Target, the acyl carrier protein from Rhodobacterales: MPNDLIHHALTSEIAARRPDIDAAALRDPAATLNDLGIDSLMVVDLIMEFAERYGADLETVLDGVEPPQSLADFTALLSTFQQKAA

Starting nanobody binder, numbered sequentially along its chain: QVQLVESGGGLVQAGGSLRLSCAASGRTSGIYVMGWFRQAPGKERESVAAIFRLLGITHYADSVKGRFTISRDNSKNTVYLQMNSLKPEDTAVYYCAAGSNHRELLAGLYAYWGQGTQVTVSS

Predicted starting complex, target first:
């Protein structure tokens, strides 16, 4: 599934930045970023990393978007970065 | 070629409030983060607050949490710092900063800077 690949890429980047977070906790797409201890600065860092990786324009992909609350929300947002990249 | 113009500094009694403004002009495309730093005499410049303007995500230094609020008006390329319950320890020159990457901005790197505005809190 395309979301499985993006979820894996997202959790790999989280693990690289926060090796203290239990890898098993990152497998649950419903896990909230707050419960995982992922702060708002890391959310922004990851958004900027994936926008660069996928060639997405931040102004376009974030228009009307609320900050993600769960790994699933985050994965869904990042999937739009690939779809909206021209 | 981004210019930052600060306003709102001044002298205030402890417990009082001030609101700082910072307007960005020029080639502002790619400016995603704006924020405030402060520097007191004899101390290192420190980050106070920042906002990732596209999502409204904010960050605050522990010393100002609950007292200061950063906000944005994207239509004017302007950020505001509402400073409440001011303490003499908040006395400093406050600098507006803007950049494209929030980690670099918070580290004081790769940023546009204003000239600063003095905030003095008397006891």
């Amino acid at each position: 599934m395309p979301n499985d690949l993006i979820h894996h890429a997202l959790t790999s980047e989280i693990a690289a930045r926060r090796p203290d977070i239990d890898a098993a906790a990152l497998r649950d797409p419903a896990a909230t970023l707050n419960d995982l201890g992922i702060d708002s600065l890391m959310v922004v860092d990851l958004i900027m990393e994936f926008a660069e990786r996928y060639g997405a324009d931040l102004e376009t992909v974030l228009d009307g978007v609320e900050p993600p609350q769960s790994l699933a929300d985050f994965t869904a947002l990042l999937s739009t970065f690939q779809q909206k990249a021209a | 070629q981004v210019q930052l113009v600060e306003s709102g500094g001044g002298l205030v009694q402890a417990g009082g409030s001030l609101r700082l403004s910072c307007a960005a002009s020029g080639r502002t495309s790619g400016i995603y983060v704006m924020g405030w730093f402060r520097q007191a005499p004899g101390k290192e410049r420190e980050s106070v607050a920042a906002i990732f303007r596209l999502l409204g995500i904010t960050h605050y230094a522990d010393s100002v949490k609950g007292r200061f609020t950063i906000s944005r008006d994207n239509s004017k390329n302007t950020v505001y710092l509402q400073m409440n319950s001011l303490k003499p320890e908040d006395t400093a020159v406050y600098y507006c900063a803007a950049g494209s990457n929030h980690r670099e901005l918070l580290a004081g790197l790769y940023a546009y800077w204003g000239q600063g505005t003095q905030v003095t809190v008397s006891s």

All structures and effects on binding described here are computed predictions, not measurements.

## Design 1: F52D+L55Y

Both changes fall in the binder's CDR2 loop, where Phe52 rests on target Val44 and Leu62, and Leu55 on target Leu62 and Val65. Swap in F52D+L55Y and the nanobody ends up a far weaker predicted binder, so the starting design remains the running best.

Asp52 lies against target Val44 and Met48. Tyr55 meets target Val44, Leu62 and Pro67, while binder Ile57 loses Val44 and Pro67. Burying a carboxylate among nonpolar groups is probably costly, although the tyrosine may share the blame.

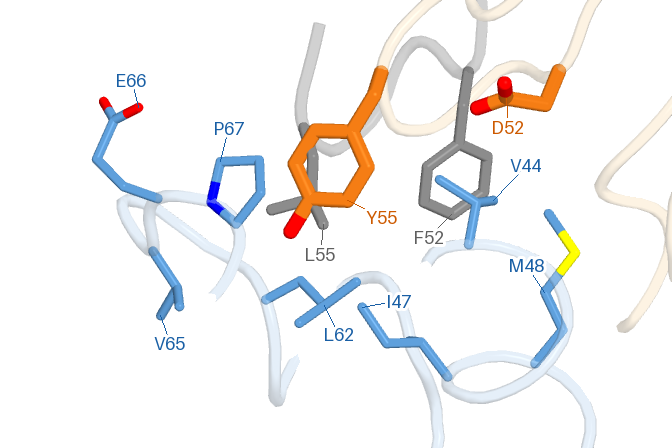
F52D+L55Y, with old side chains in gray, new ones in orange, and target residues including Val44, Met48, Leu62 and Pro67 in blue. In every panel, a dashed line is a polar contact in that particular model; only those that persist from model to model count as bonds in the text.

## Design 2: F52W

This change enlarges the binder ring that sits on target Val44 and Leu62. The F52W variant is predicted to bind less tightly than the running best and is set aside.

Trp52 keeps both partners and adds target Ile47 and Met48. Touching more residues need not mean fitting better, and the indole may be too bulky to sit comfortably here.

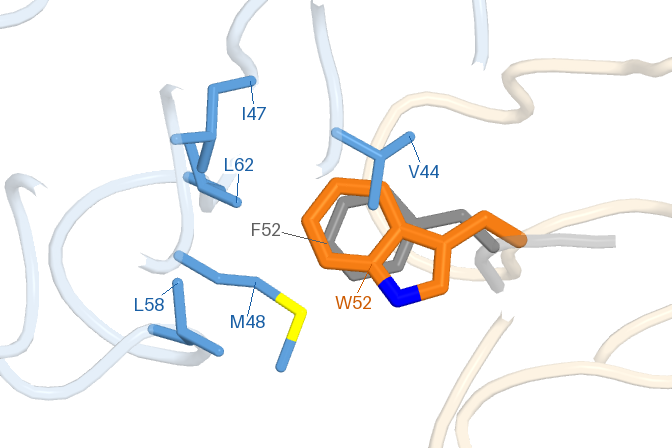
F52W among target Val44, Ile47, Met48, Leu58 and Leu62.

## Design 3: I57L+E104D

Binder Ile57 in CDR2 contacts target Ser40, Val44 and Pro67, whereas Glu104 in CDR3 has no lasting partner on the target. With I57L+E104D, predicted binding improves, and this design becomes the running best.

Leu57 keeps those contacts and also reaches target Val43. Binder Phe52 gains target Met48, while Thr58 loses its backbone hydrogen bond to target Ser40. Leucine branches farther from the backbone than isoleucine, which may suit this patch. Asp104 still has no steady contact, but an indirect contribution cannot be excluded.

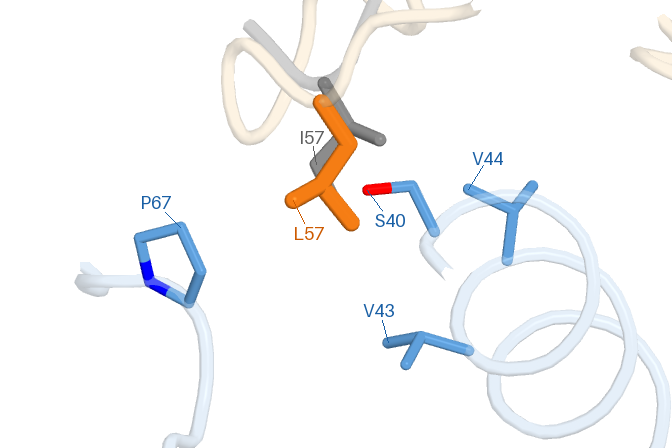
I57L beside target Ser40, Val43, Val44 and Pro67.

## Design 4: L54F+R103L

Binder Leu54 in CDR2 leans on target Leu58 and Leu62, and Arg103 in CDR3 forms a salt bridge with target Asp45. L54F+R103L seems to hurt predicted binding badly and is dropped.

Phe54 retains the leucine's partners and adds target Glu59, but Leu103 only grazes Asp45. The lost charge pair is a likely cause, though binder Leu57 also parts from target Pro67.

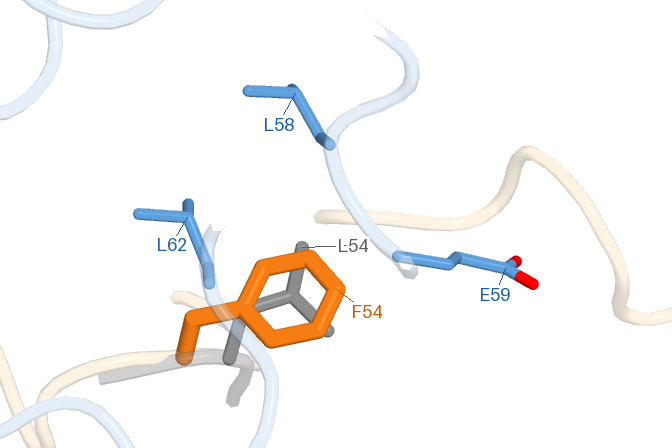
L54F with target Leu58, Glu59 and Leu62.

## Design 5: L57I+T58L

Binder Leu57, which covers target Ser40, Val43, Val44 and Pro67, reverts to isoleucine, and its neighbour Thr58, in faint contact with Ser40, becomes leucine. Swap in L57I+T58L and the binder ends up much weaker in the prediction, leaving the running best unchanged.

Leu58 makes a backbone hydrogen bond to target Ser40, but Ile57 misses Val43 and Pro67. Together with design 3, this suggests that nonpolar coverage here matters more than that bond.

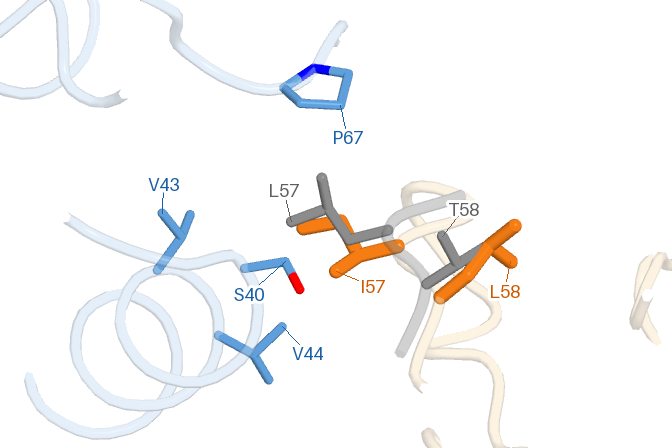
L57I+T58L near target Ser40, Val43, Val44 and Pro67.

## Design 6: V33A

Val33, in the binder's CDR1, makes no sustained contact with the target. The V33A variant is predicted to bind far less tightly than the running best and is discarded.

Ala33 has no steady partner either, yet adjacent Tyr32 loses target Leu58 and Glu59, and binder Phe52 trades target Met48 for Leu41. The valine probably supports the binding loops from behind.

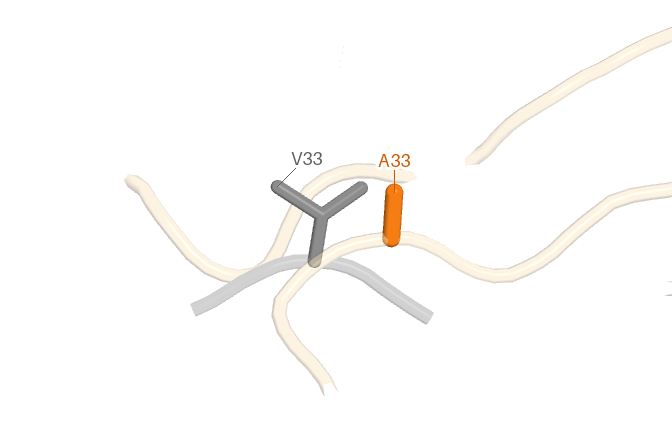
V33A, with no target residue near enough to be drawn.

## Design 7: L55E+L57Y

Binder Leu55 touches target Leu62 and Val65, while Leu57 occupies the patch around target Val43, Val44 and Pro67. Under L55E+L57Y, predicted binding suffers severely, and both leucines stay.

The binder cannot be placed reliably on the target, so there are no new contacts to interpret. A charge and a large ring may both be awkward on these mostly nonpolar surfaces.

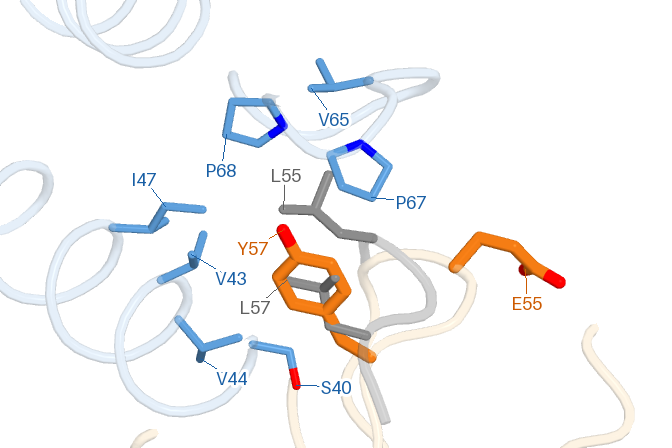
L55E+L57Y with target residues including Val43, Val44, Val65 and Pro67.

## Design 8: Y32M+L55F

Binder Tyr32 in CDR1 lies across target Leu58 and Glu59, and Leu55 sits against target Leu62 and Val65. Y32M+L55F appears very damaging to modelled binding and is not kept.

Met32 holds only Leu58. Phe55 spreads over target Ile47, Leu62 and the stretch from Val65 to Pro68, while binder Phe52 loses target Met48 and Leu62, and Leu57 loses target Pro67. The new ring may displace its neighbours, though its effect cannot be separated from the loss of the tyrosine.

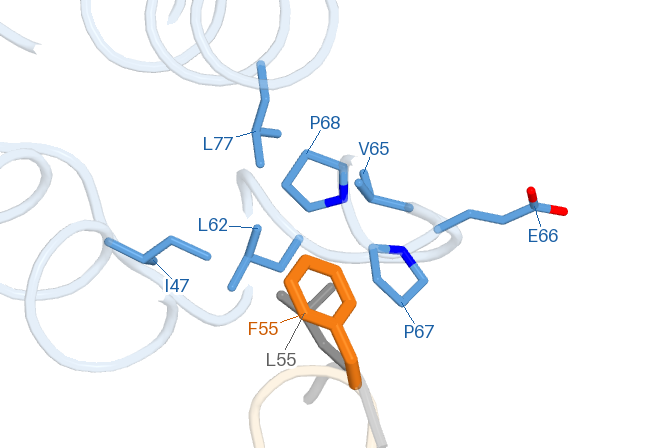
L55F with target residues including Ile47, Leu62, Val65 and Pro67.

## Design 9: F52Y+L54I

Binder Phe52, against target Val44, Met48 and Leu62, gains a hydroxyl, and Leu54, against target Leu58 and Leu62, becomes its isomer. Introduce F52Y+L54I and the result is a far weaker predicted binder, so the running best stands.

The binder shifts on the target: Tyr52 moves to Ser40, Leu41 and Val44, Ile54 moves to Val44, Ile47 and Met48, and Tyr32 leaves Leu58 and Glu59. The original fit may accommodate the hydroxyl or the altered branching poorly.

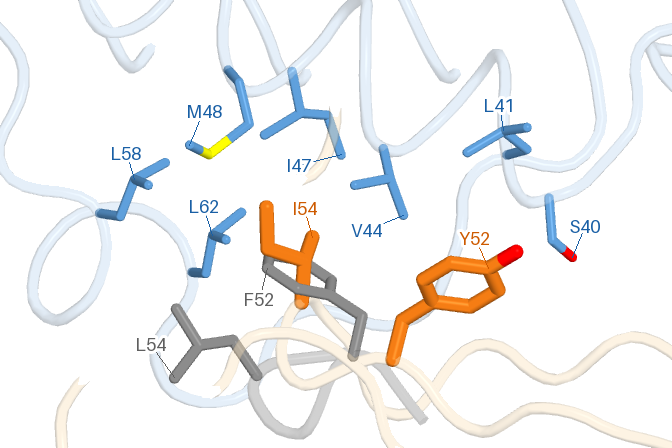
F52Y+L54I among target residues including Ser40, Leu41, Val44, Ile47 and Met48.

## Design 10: L54K+S100T

Binder Leu54 contacts target Leu58 and Leu62, and Ser100 in CDR3 just brushes target Met48. The L54K+S100T variant is expected to bind much less tightly than the running best and goes no further.

Lys54 forms a salt bridge with target Glu59 and a hydrogen bond to its backbone, keeping Leu62 but losing Leu58. Thr100 remains marginal. The new polar bonds may not repay the cost of stripping water from the lysine and giving up nonpolar contact.

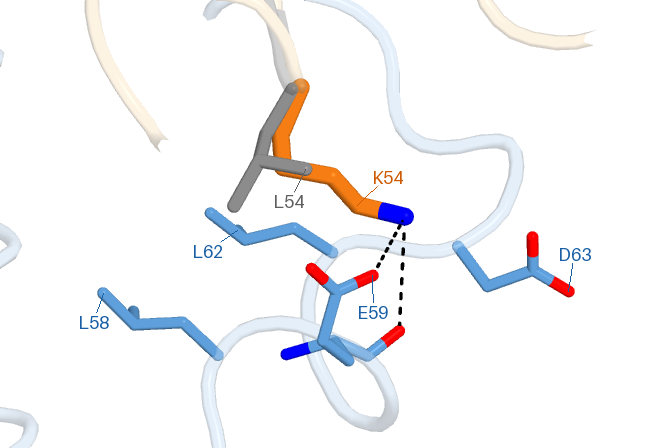
L54K beside target Leu58, Glu59, Leu62 and Asp63.

## Design 11: H59W

His59, in the binder's CDR2, rests on target Leu41. With H59W, computed binding improves, and the change joins I57L+E104D in the running best.

Trp59 has the same partner. Its broader, less polar ring probably covers the leucine more fully, improving an existing contact.

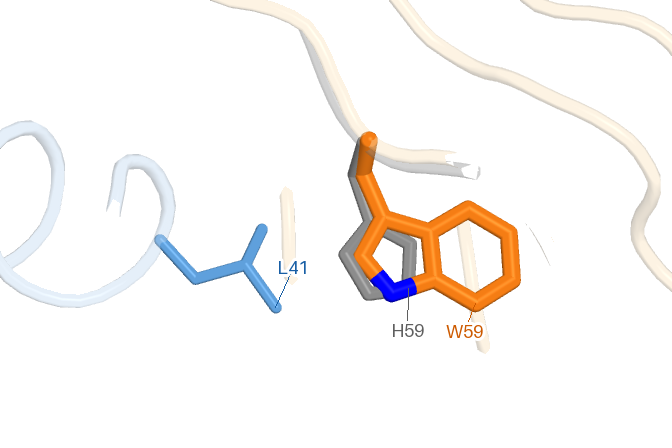
H59W next to target Leu41.

## Design 12: Y32M+R103K

Binder Tyr32 meets target Leu58 and Glu59, while Arg103 lies along target Leu41 and pairs with Asp45. Y32M+R103K seems to reduce predicted binding sharply and is set aside.

Lys103 preserves the salt bridge but leaves Leu41, and Met32 has no stable contact. Binder Phe52 also loses target Met48 and Leu62, as in design 8. Both designs carry Y32M, which hints that the tyrosine steadies this side of the interface, although neither isolates it.

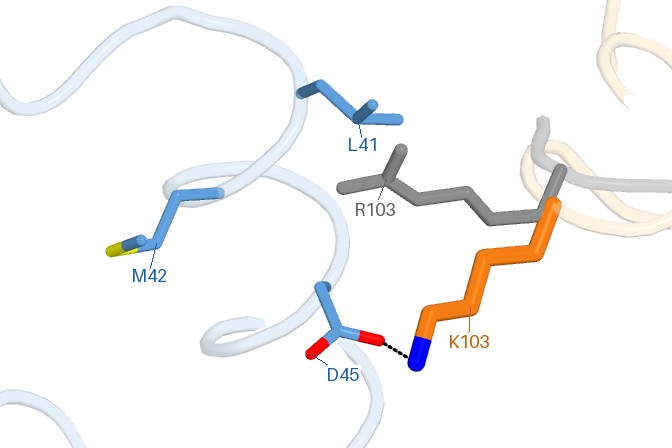
R103K with target Leu41, Met42 and Asp45.

## Design 13: G30M

Gly30, in the binder's CDR1, makes only glancing contact with target Glu59. Swap in G30M and predicted binding ends up far weaker, so the glycine stays.

Met30 finds no lasting partner. Binder Tyr32 loses target Glu59, and His102 loses its hydrogen bond to the backbone of target Leu41. Glycine may permit a loop shape that a larger residue disturbs.

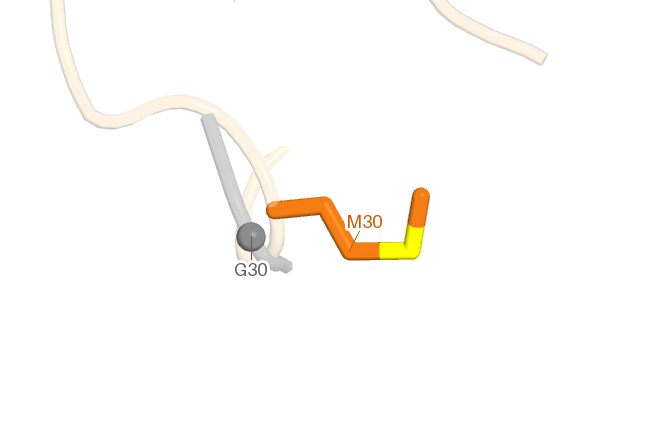
G30M, with the old binder laid onto the new pose and no target residue close enough to draw.

## Design 14: R53L+H102M

Binder Arg53 in CDR2 forms a salt bridge with target Glu59. His102 in CDR3 touches target Leu41, Val44 and Asp45, with hydrogen bonds to Asp45 and the Leu41 backbone. The R53L+H102M variant is predicted to bind more tightly than the running best and takes its place.

Leu53 has no steady target contact, and Met102 lies on Leu41 and Val44 without the hydrogen bonds. Flexible methionine may match this nonpolar patch better, and the lost polar bonds may have been worth little in competition with water. Neither change can be credited alone.

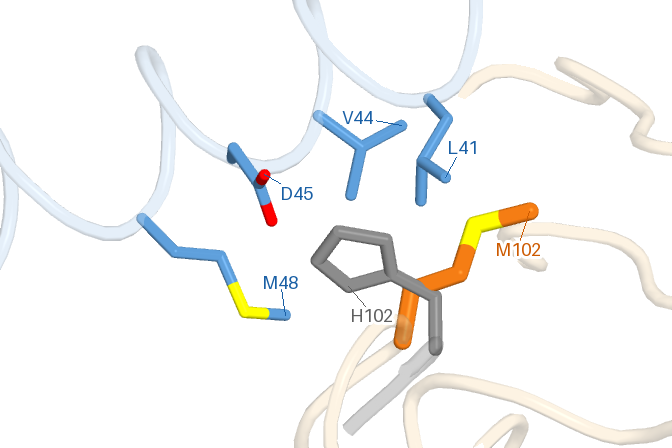
H102M among target Leu41, Val44, Asp45 and Met48.

## Design 15: Y32A+L54F

Binder Tyr32 and Leu54 both contact target Leu58 and Glu59, with Leu54 also reaching Leu62. Under Y32A+L54F, predicted binding suffers, and the running best is retained.

Ala32 only skims target Met48 and Leu58, whereas Phe54 keeps the leucine's partners. Losing the tyrosine ring is the likelier cost, apparently not offset by new contacts from binder Phe52 to target Ile47 and from Leu55 to target Pro67.

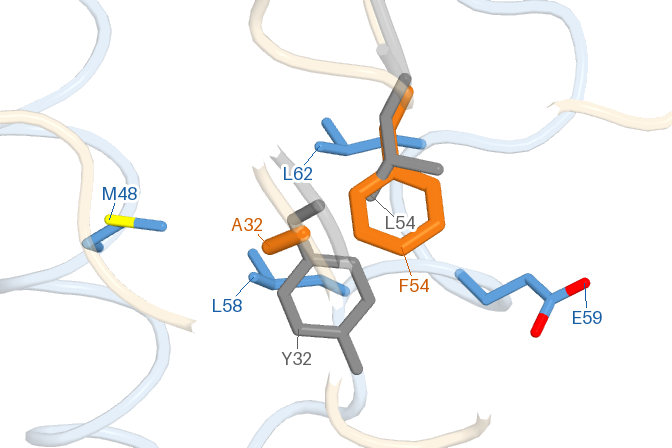
Y32A+L54F with target Met48, Leu58, Glu59 and Leu62.

## Design 16: F52D

Binder Phe52, seated on target Val44 and Leu62, becomes aspartate, this time with no accompanying change. F52D seems to hurt predicted binding greatly and is not adopted.

No dependable arrangement of the complex emerges, so contacts cannot explain the result. It does support the inference from design 1 that this nonpolar site disfavors a small, charged side chain.

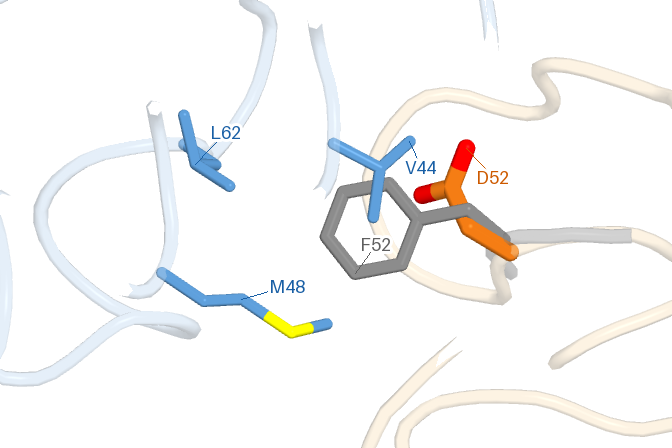
F52D with target Val44, Met48 and Leu62.

## What the target wants

The overall best is design 14, which carries R53L+I57L+H59W+H102M+E104D and is predicted to bind far better than the start, with a confidently modelled interface.

Its sequence: QVQLVESGGGLVQAGGSLRLSCAASGRTSGIYVMGWFRQAPGKERESVAAIFLLLGLTWYADSVKGRFTISRDNSKNTVYLQMNSLKPEDTAVYYCAAGSNMRDLLAGLYAYWGQGTQVTVSS

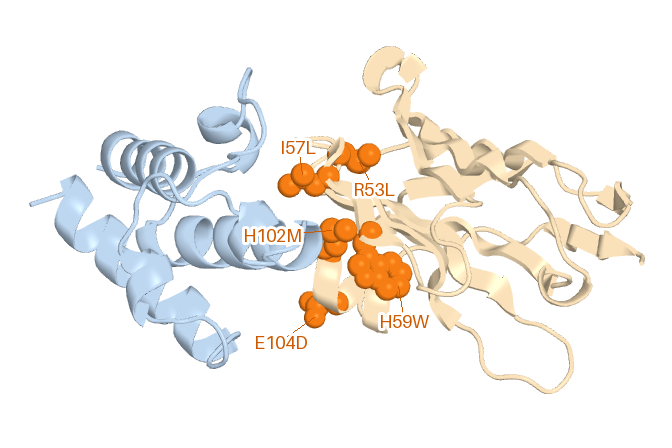
The whole final complex, with the target in pale blue, the binder in pale orange and side chains that differ from the start as orange spheres.

The predictions favor closely fitted nonpolar side chains over the target's helical Leu41, Val43, Val44, Leu58 and Leu62 and its loop residues Val65 and Pro67. The binder's CDR2 supplies most of them: phenylalanine at 52, leucines at 54, 55 and 57, and a broad tryptophan ring at 59. In CDR3, Met102 and Leu106 help cover target Leu41, and Arg103 pairs with target Asp45. In CDR1, the favored residues are aromatic Tyr32 against target Leu58 and Glu59, with Gly30 and Val33 as likely supports. Several of these preferences rest on paired changes, and Leu106 is never varied.

The predictions disfavor charge or extra bulk at binder position 52, a large residue at 30 and a smaller one at 33. Less certainly, they disfavor charges or aromatic rings in place of the leucines at 54, 55 and 57, and the loss of Tyr32 or Arg103. Added contacts or polar bonds are no assurance of better predicted binding on this surface, where nonpolar fit appears to count for more.